User: The target is a DUF4878 domain-containing protein from an unclassified Prevotella, and the binder is a nanobody.

Target sequence: MSIIGCQESEETKIKDCIMSFGKAFFNYNMKETLGLCTPESKKHIAYLSSIITEDDLSILKSNPEEAQIEIKNIQMSSGDTSCITTIEIDNWLSIYSIDNPGKFINRRTLTLKLVKRNGKWLVDFRKEDLPQNEKSNPD

Starting nanobody: EVQLVESGGGLVQTGGSLRLSCTASGSLSSFLPMGWYRQVPGTQYELVAGILDTGETFYEDSVKGRFTISRDNAKNTLYLQMNSLKPEDTGMYYCAGGHIVVQSSSWGQGTQVTVSS

Modelled complex:
């Protein structure tokens, strides 16, 4: 058995965190999502959980395929205690408001920040990472 | 289906206190997160304070140190103690949470808080 270097082990942990968070968050498994983010992020995840309506759930059920996530890039900080990842998400129902039904987005590229806390990689999800209404802009 | 009913809003002077209550028709343990939200007309809902099933609490920065969220599971009631109220705290306050089983959210009808100068 070879000894795997710390760098390789950390890369695997980071990728696992990104994929686990992405699969949970973009498919609205909010309990799992809460366990993969920093304490400071939890208020934003709670907000999203509170705006999912029965109409949104109907829209989700109308599409048999879940959102798919692909890691495009991981850029480590100096000191290796944080990183920025670029991910591509396919087939995502973007839920941004309790007053409006969610919208399917065929493909979106997003940037997320991860930080290492007590030996565990967590997503640092900020208010600006929340889905937003794009009706007046790039849609 | 769990219903949420808020009470305790009203008119209060700057510096005053109010205690909001939210009573659920079923067990609060049916909600993964629960929280208090407020809305000033023409704006998005703002999460004021939340509490997780683990008991962990979180607050919007503008209310930290002034507001305290708590719950009493035996009474199926969520509370928001609001101290040192400011005119900027004026708004309709809602109790809401994501339901673990149904996965959709439940929201109350709201209770008005008005803080006069």
């Amino acid at each position: 058995m070879s000894i795997i270097g710390c760098q390789e082990s950390e890369e695997t942990k980071i990728k696992d965190c990104i994929m686990s968070f992405g699969k949970a968050f973009f498919n609205y498994n909010m309990k799992e999502t809460l366990g993969l983010c920093t304490p400071e992020s939890k208020k934003h995840i709670a907000y999203l959980s509170s705006i999912i309506t029965e109409d949104d759930l109907s829209i989700l059920k109308s599409n048999p395929e879940e959102a798919q996530i692909e890691i495009k890039n991981i850029q480590m900080s100096s000191g290796d205690t944080s990183c920025i990842t670029t991910i591509e998400i396919d087939n995502w129902l973007s839920i941004y408001s309790i007053d409006n039904p969610g919208k399917f987005i065929n493909r979106r590229t997003l940037t997320l920040k991860l930080v290492k806390r007590n030996g565990k990689w967590l997503v640092d999800f900020r208010k600006e990472d929340l889905p937003q209404n794009e009706k007046s802009n790039p849609d | 289906e769990v219903q949420l009913v808020e009470s305790g809003g009203g008119l209060v002077q700057t510096g005053g206190s109010l205690r909001l209550s939210c009573t659920a028709s079923g067990s609060l343990s049916s909600f993964l997160p629960m929280g208090w939200y407020r809305q000033v007309p023409g704006t998005q809902y703002e999460l004021v304070a939340g509490i997780l099933d683990t008991g962990e609490t979180f607050y919007e920065d503008s209310v930290k140190g002034r507001f305290t969220i708590s719950r009493d599971n035996a009474k199926n009631t969520l509370y928001l103690q609001m101290n040192s109220l400011k005119p900027e705290d004026t708004g309709m306050y809602y109790c809401a949470g994501g339901h673990i089983v149904v996965q959709s959210s439940s929201w109350g009808q709201g209770t008005q808080v008005t803080v006069s100068s």

How does this design sit?

Expert: Structures here are computed, and every verdict on binding is a prediction from the modelled interface, with nothing measured. Numbering is sequential along each chain, not by an antibody scheme.

The nanobody covers a largely helical surface. In CDR1, Leu32 touches target Lys31 and Leu34, and Pro33 touches Ala46. CDR2's Phe58 rests on target Lys43 and Ala46, while binder Glu56 and Asp61 form salt bridges with Lys42 and Lys43, respectively. Framework residues Tyr37 and Trp107 grip target Ser50. In CDR3, Ser104 meets target Thr53, Glu54 and Leu57, and Ser105 hydrogen-bonds to the backbone of Ser50 and Ile52.

User: What does Gly98→Tyr do in CDR3?

Expert: Predicted affinity is much higher. Glycine hardly reaches target Ser49 and Ser50, whereas tyrosine lies against Met30, Ser49 and Ile52 and hydrogen-bonds to the backbone of Tyr28. The ring probably fills vacant, partly hydrophobic space, outweighing binder Tyr37's lost contact with target Tyr47 and hydrogen bond to Ser50. This mutant becomes the running best.

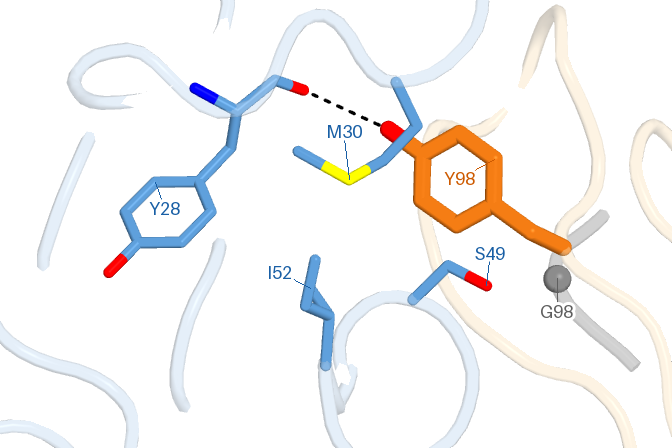
Gly98→Tyr, with the old side chain gray, the new one orange, and target Tyr28, Met30, Ser49 and Ile52 blue. The close-ups each come from a single predicted structure, whose polar contacts are dashed; some don't hold up in repeat predictions, and the text doesn't count them.

User: And Leu32→Asp + Pro33→Ile in CDR1?

Expert: Computed binding is about level, so neither mutation is kept. Aspartate largely gives up leucine's contact with target Lys31 and forms no salt bridge. Isoleucine keeps target Ala46 and adds Leu34, and a few contacts appear elsewhere. Gains and losses may be cancelling.

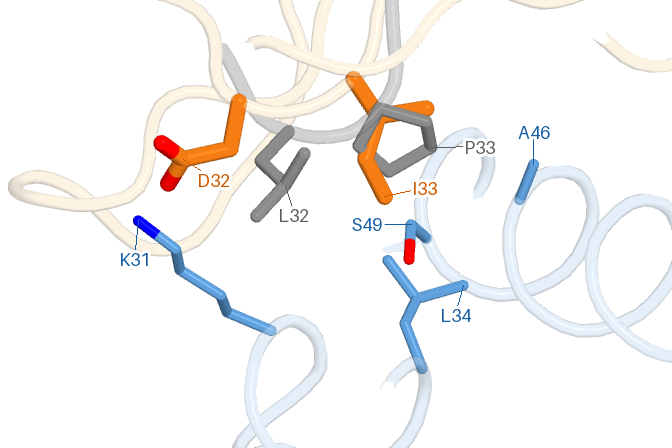
Leu32→Asp + Pro33→Ile beside target Lys31, Leu34, Ala46 and Ser49.

User: What about Tyr59→Trp in CDR2?

Expert: The prediction hardly moves, and Tyr59 stays. Either ring only grazes target Lys43, so extra aromatic surface seems to have nothing to cover.

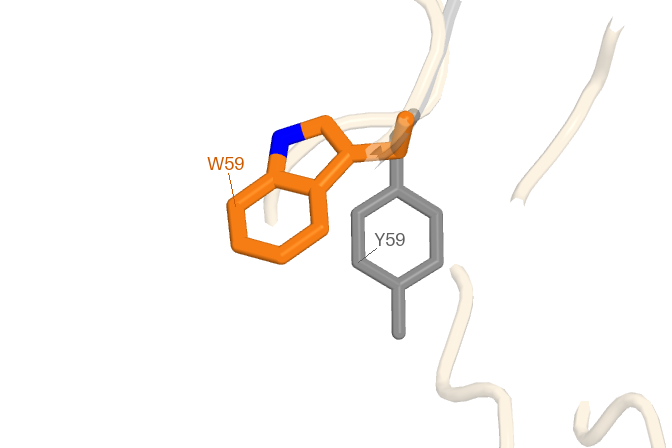
Tyr59→Trp, with no target residue near enough to be drawn.

User: How does Tyr98→Ser compare?

Expert: It is predicted to bind worse than the running best. Serine touches and hydrogen-bonds to target Ser49 but cannot reach Tyr28, Met30 or Ile52. A local polar bond apparently cannot replace the ring's coverage.

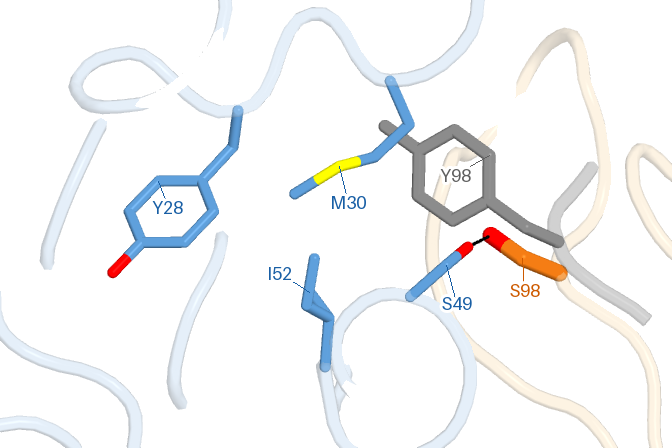
Tyr98→Ser with target Tyr28, Met30, Ser49 and Ile52.

User: What happens with Pro33→Met + Ser105→Leu?

Expert: Computed binding goes down. Methionine adds contact with target Leu34, but leucine, though still touching Ser50, loses serine's hydrogen bonds, including the backbone-to-backbone link with Ile52. Binder Trp107 and Tyr98 also lose their bonds to the target backbone. Leucine may be prying this stretch away, though the pair leaves that unproven.

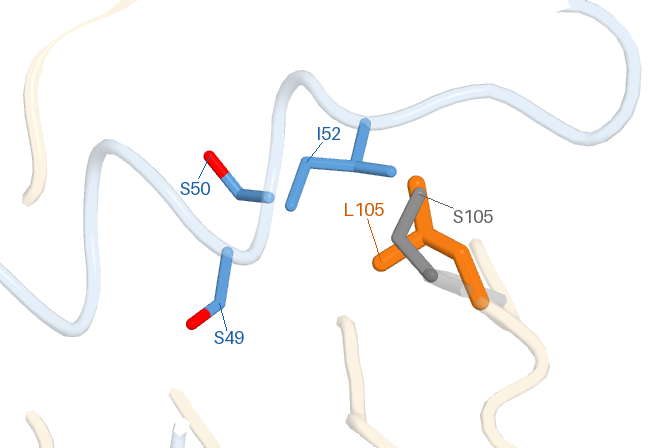
Ser105→Leu near target Ser49, Ser50 and Ile52.

User: And Tyr98→Ile + Ser105→Leu?

Expert: The predicted loss is large. No reliable binding arrangement emerges, so there are no new contacts to read. The pair removes both the ring on target Met30 and the small residue beside Ser50, and the two costs may compound.

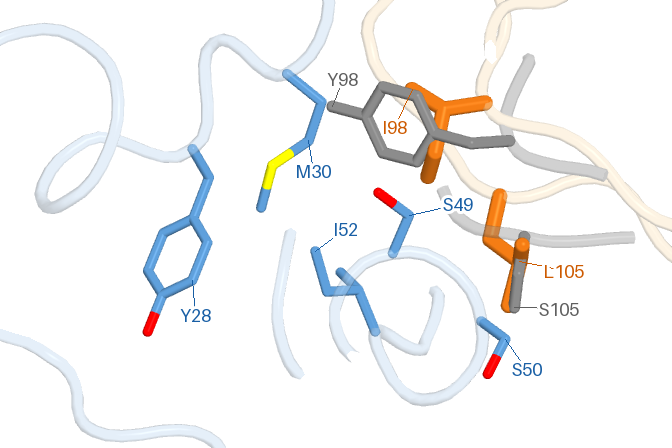
Tyr98→Ile + Ser105→Leu with target Tyr28, Met30, Ser49, Ser50 and Ile52.

User: What does Leu32→Trp give?

Expert: Predicted affinity is lower. Tryptophan keeps target Lys31 and adds Leu34, and binder Tyr37 regains its bond to Ser50, but binder Tyr98 loses its bond to Tyr28. The bulky ring might shift the fit, although these contacts do not clearly explain the drop.

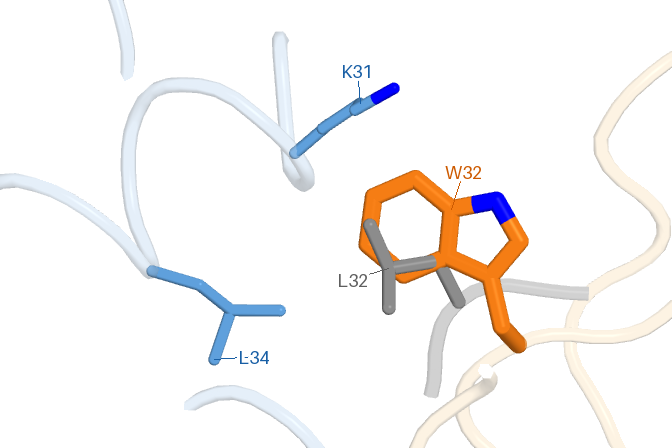
Leu32→Trp next to target Lys31 and Leu34.

User: How about Ser104→Phe + Ser105→Ala?

Expert: This mutant is predicted to bind better. In the running best, Ser104 touches target Thr53 and Leu57; phenylalanine spreads over Ile52, Thr53 and Glu54. Alanine gives up serine's side-chain hydrogen bonding but still sits on target Ser50 and keeps the backbone link to Ile52. A broad ring beside a small residue plausibly adds coverage without crowding. Neither mutation is isolated, and both enter the running best.

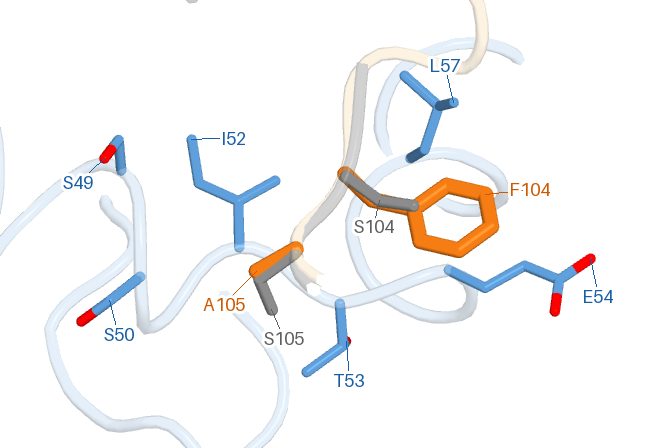
Ser104→Phe + Ser105→Ala with target Ser49, Ser50, Ile52, Thr53, Glu54 and Leu57.

User: What comes of Tyr98→Gly + Phe104→Ser?

Expert: It scores far below the running best in the prediction. Glycine abandons target Tyr28, Met30 and Ile52. Serine gains a hydrogen bond to target Glu54 but leaves Ile52, and binder Tyr37 trades its bond to Ala46 for one to Ser50. This is the starting design with only Ala105 changed, so that alanine evidently cannot stand in for the rings.

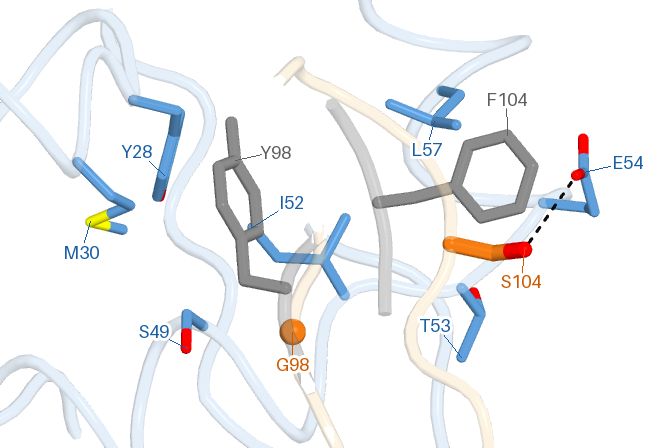
Tyr98→Gly + Phe104→Ser with target Tyr28, Met30, Ser49, Ile52, Thr53, Glu54 and Leu57.

User: And Asp53→Trp + Tyr59→Ala in CDR2?

Expert: The result is a predicted loss. Aspartate barely reaches target Lys31, whereas tryptophan meets Leu34, Ile45 and Ala46; alanine has no lasting target contact. Meanwhile binder Leu32 leaves target Lys31, binder Leu47 moves from Lys43 to Tyr47, and binder Tyr37 again trades bonds. The new ring may win its contacts by displacing the rest of the interface.

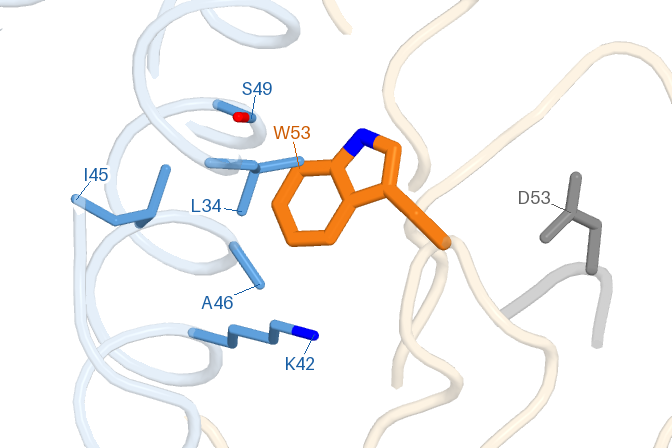
Asp53→Trp, with the old binder laid onto the new pose, near target Leu34, Lys42, Ile45, Ala46 and Ser49.

User: What about Glu56→Phe + Ala105→Ile?

Expert: Computed binding falls sharply, and the model cannot place the binder with confidence. Phenylalanine cannot make glutamate's salt bridge with target Lys42, and branched isoleucine may crowd the backbone link to Ile52. Either or both could be responsible.

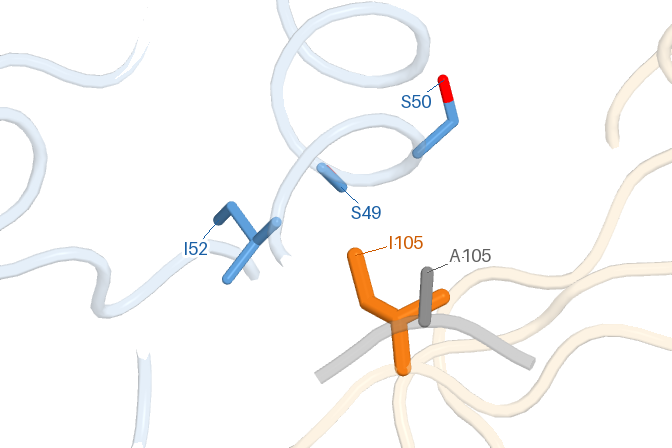
Ala105→Ile beside target Ser49, Ser50 and Ile52.

User: How does Phe58→Arg + Tyr59→Asp fare?

Expert: It is predicted to bind far worse, with no dependable pose. Phe58 lies on target Lys42, Lys43 and Ala46, where a ring suits the lysines' hydrocarbon stems and arginine would bring like charges together. That is a plausible cause, since Tyr59 scarcely touches the target, but aspartate could also disturb the binder itself.

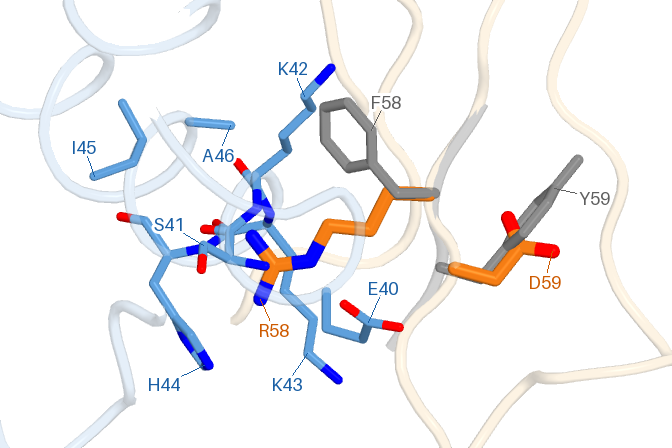
Phe58→Arg + Tyr59→Asp, laid onto the earlier design's pose, along target residues Glu40 to Ala46.

User: And Tyr98→Gln + Phe104→Lys?

Expert: Predicted affinity drops. Glutamine keeps the bond to target Tyr28 and the contacts with Met30 and Ser49, but misses Ile52. Lysine touches only target Glu54, without a salt bridge. Flexible polar chains seem poor substitutes for the rings, even with that hydrogen bond preserved.

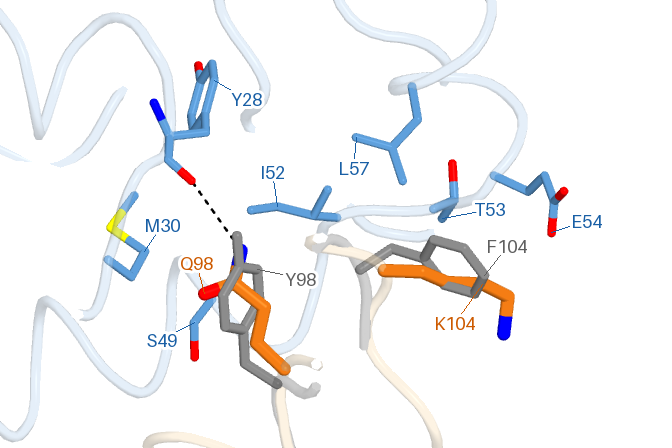
Tyr98→Gln + Phe104→Lys with target Tyr28, Met30, Ser49, Ile52, Thr53, Glu54 and Leu57.

User: What does Leu52→Gln + Ala105→Tyr do?

Expert: Computed binding goes down steeply, and no trustworthy complex emerges. Binder Leu52 only brushes target Leu34 and Lys42, whereas Ala105 sits right against Ser50. Tyrosine probably lacks room there, consistent with the leucine and isoleucine mutants, though each includes a second mutation.

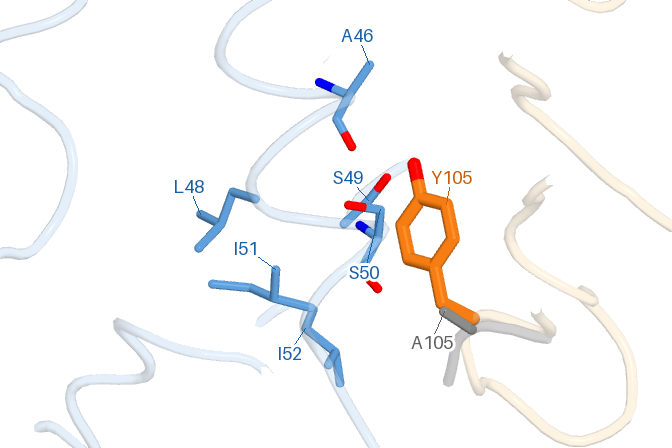
Ala105→Tyr, laid onto the earlier design's pose, near target Ala46 and Leu48 to Ile52.

User: What about Tyr98→Glu alone?

Expert: This is a predicted loss. Glutamate still touches target Met30 and Ser49 but loses Ile52 and the bond to Tyr28. Its carboxylate cannot donate a hydrogen bond as tyrosine's hydroxyl can, and charge is probably unwelcome beside methionine.

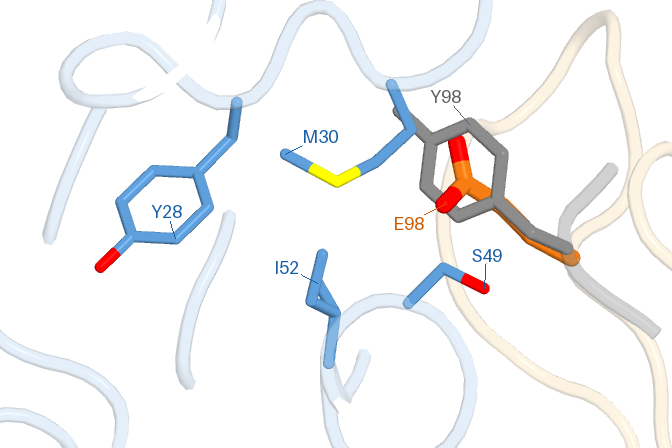
Tyr98→Glu with target Tyr28, Met30, Ser49 and Ile52.

User: And Pro33→Ile + Gln103→Gly?

Expert: Computed binding goes up, and the pair joins the running best. Isoleucine adds target Leu34 to proline's contact with Ala46, and binder Leu32 picks up Met30. Glycine gives up most of glutamine's contact with target Leu57. Binder Tyr98 loses Ile52 and its bond to Tyr28, so those appear dispensable here.

Better hydrophobic packing in CDR1 or a freer CDR3 could explain the gain. Ile33 gave no net change when paired with Asp32, so the credit cannot be assigned.

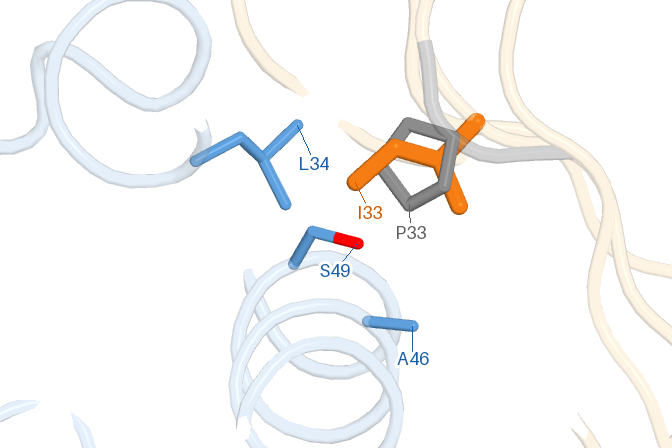
Pro33→Ile near target Leu34, Ala46 and Ser49.

User: What happens with Tyr98→Arg + Phe104→Glu?

Expert: Predicted affinity is lower. Arginine hydrogen-bonds to target Ser49 and Ile52 but leaves Met30. Glutamate replaces a ring that now spans target Ile52, Thr53, Glu54 and Leu57, keeping only Glu54, whose charge should repel it. Binder Ala105 and Trp107 also lose their bonds to the target backbone. The new polar bonds apparently fall short of repaying all this.

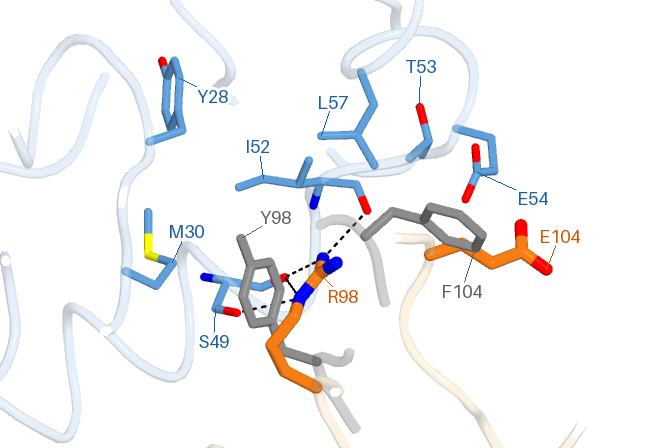
Tyr98→Arg + Phe104→Glu with target Tyr28, Met30, Ser49, Ile52, Thr53, Glu54 and Leu57.

User: And Val102→Ser + Phe104→His?

Expert: Predicted binding is essentially unchanged, so the running best stands. Valine and serine both merely skim target Leu57. Histidine covers target Ile52, Thr53, Glu54 and Leu57 just as phenylalanine does, suggesting that a flat ring matters more here than strong hydrophobicity.

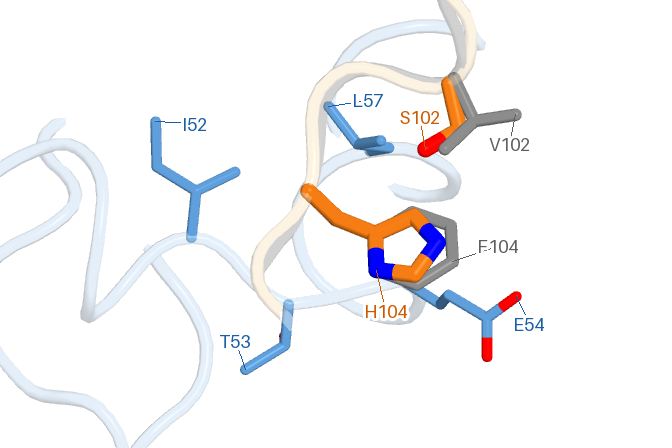
Val102→Ser + Phe104→His with target Ile52, Thr53, Glu54 and Leu57.

User: Which design is best overall?

Expert: It carries Pro33→Ile + Gly98→Tyr + Gln103→Gly + Ser104→Phe + Ser105→Ala. It is predicted to bind far better than the start, with a confidently modelled interface.

Final nanobody: EVQLVESGGGLVQTGGSLRLSCTASGSLSSFLIMGWYRQVPGTQYELVAGILDTGETFYEDSVKGRFTISRDNAKNTLYLQMNSLKPEDTGMYYCAGYHIVVGFASWGQGTQVTVSS

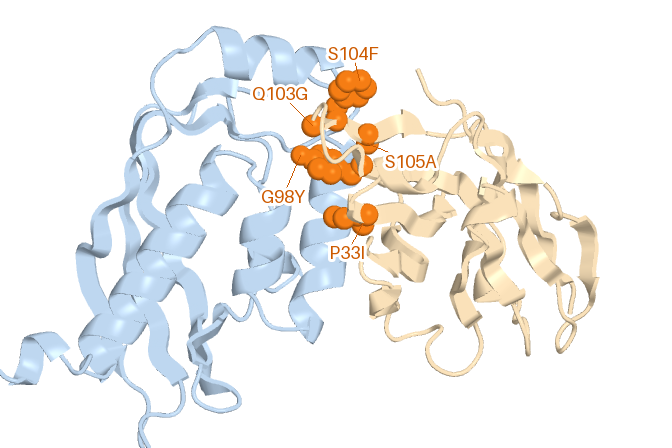
The whole final complex, with the target pale blue, the binder pale orange, and side chains that differ from the start as orange spheres.

User: What does this target want from a binder?

Expert: The predictions favor two rings in CDR3. Tyrosine at binder position 98, over target Met30 and Ser49, has the clearest support, outdoing glycine, serine and glutamate in single mutations. At 104, phenylalanine or histidine covers target Ile52, Thr53, Glu54 and Leu57. Position 105 appears to need a small residue, alanine or serine, that allows backbone pairing with Ile52.

In CDR1, the best predicted design places aliphatic Leu32 and Ile33 against target Leu34 and its neighbors, and pairs them with glycine at 103 in CDR3. It retains binder Phe58 and the acidic Glu56 and Asp61 at target Lys42 and Lys43. Framework Tyr37 and Trp107 hold the target backbone at Ala46 and Ser50, though neither is tested by mutation.

The predictions argue against tryptophan at 32 and, from paired mutations, against bulk at 105, tryptophan at 53, charged chains at 104, and giving up Glu56 or Phe58. Positions 59 and 102 seem to offer little. Overall, they favor filling open surface while leaving the close backbone contacts undisturbed.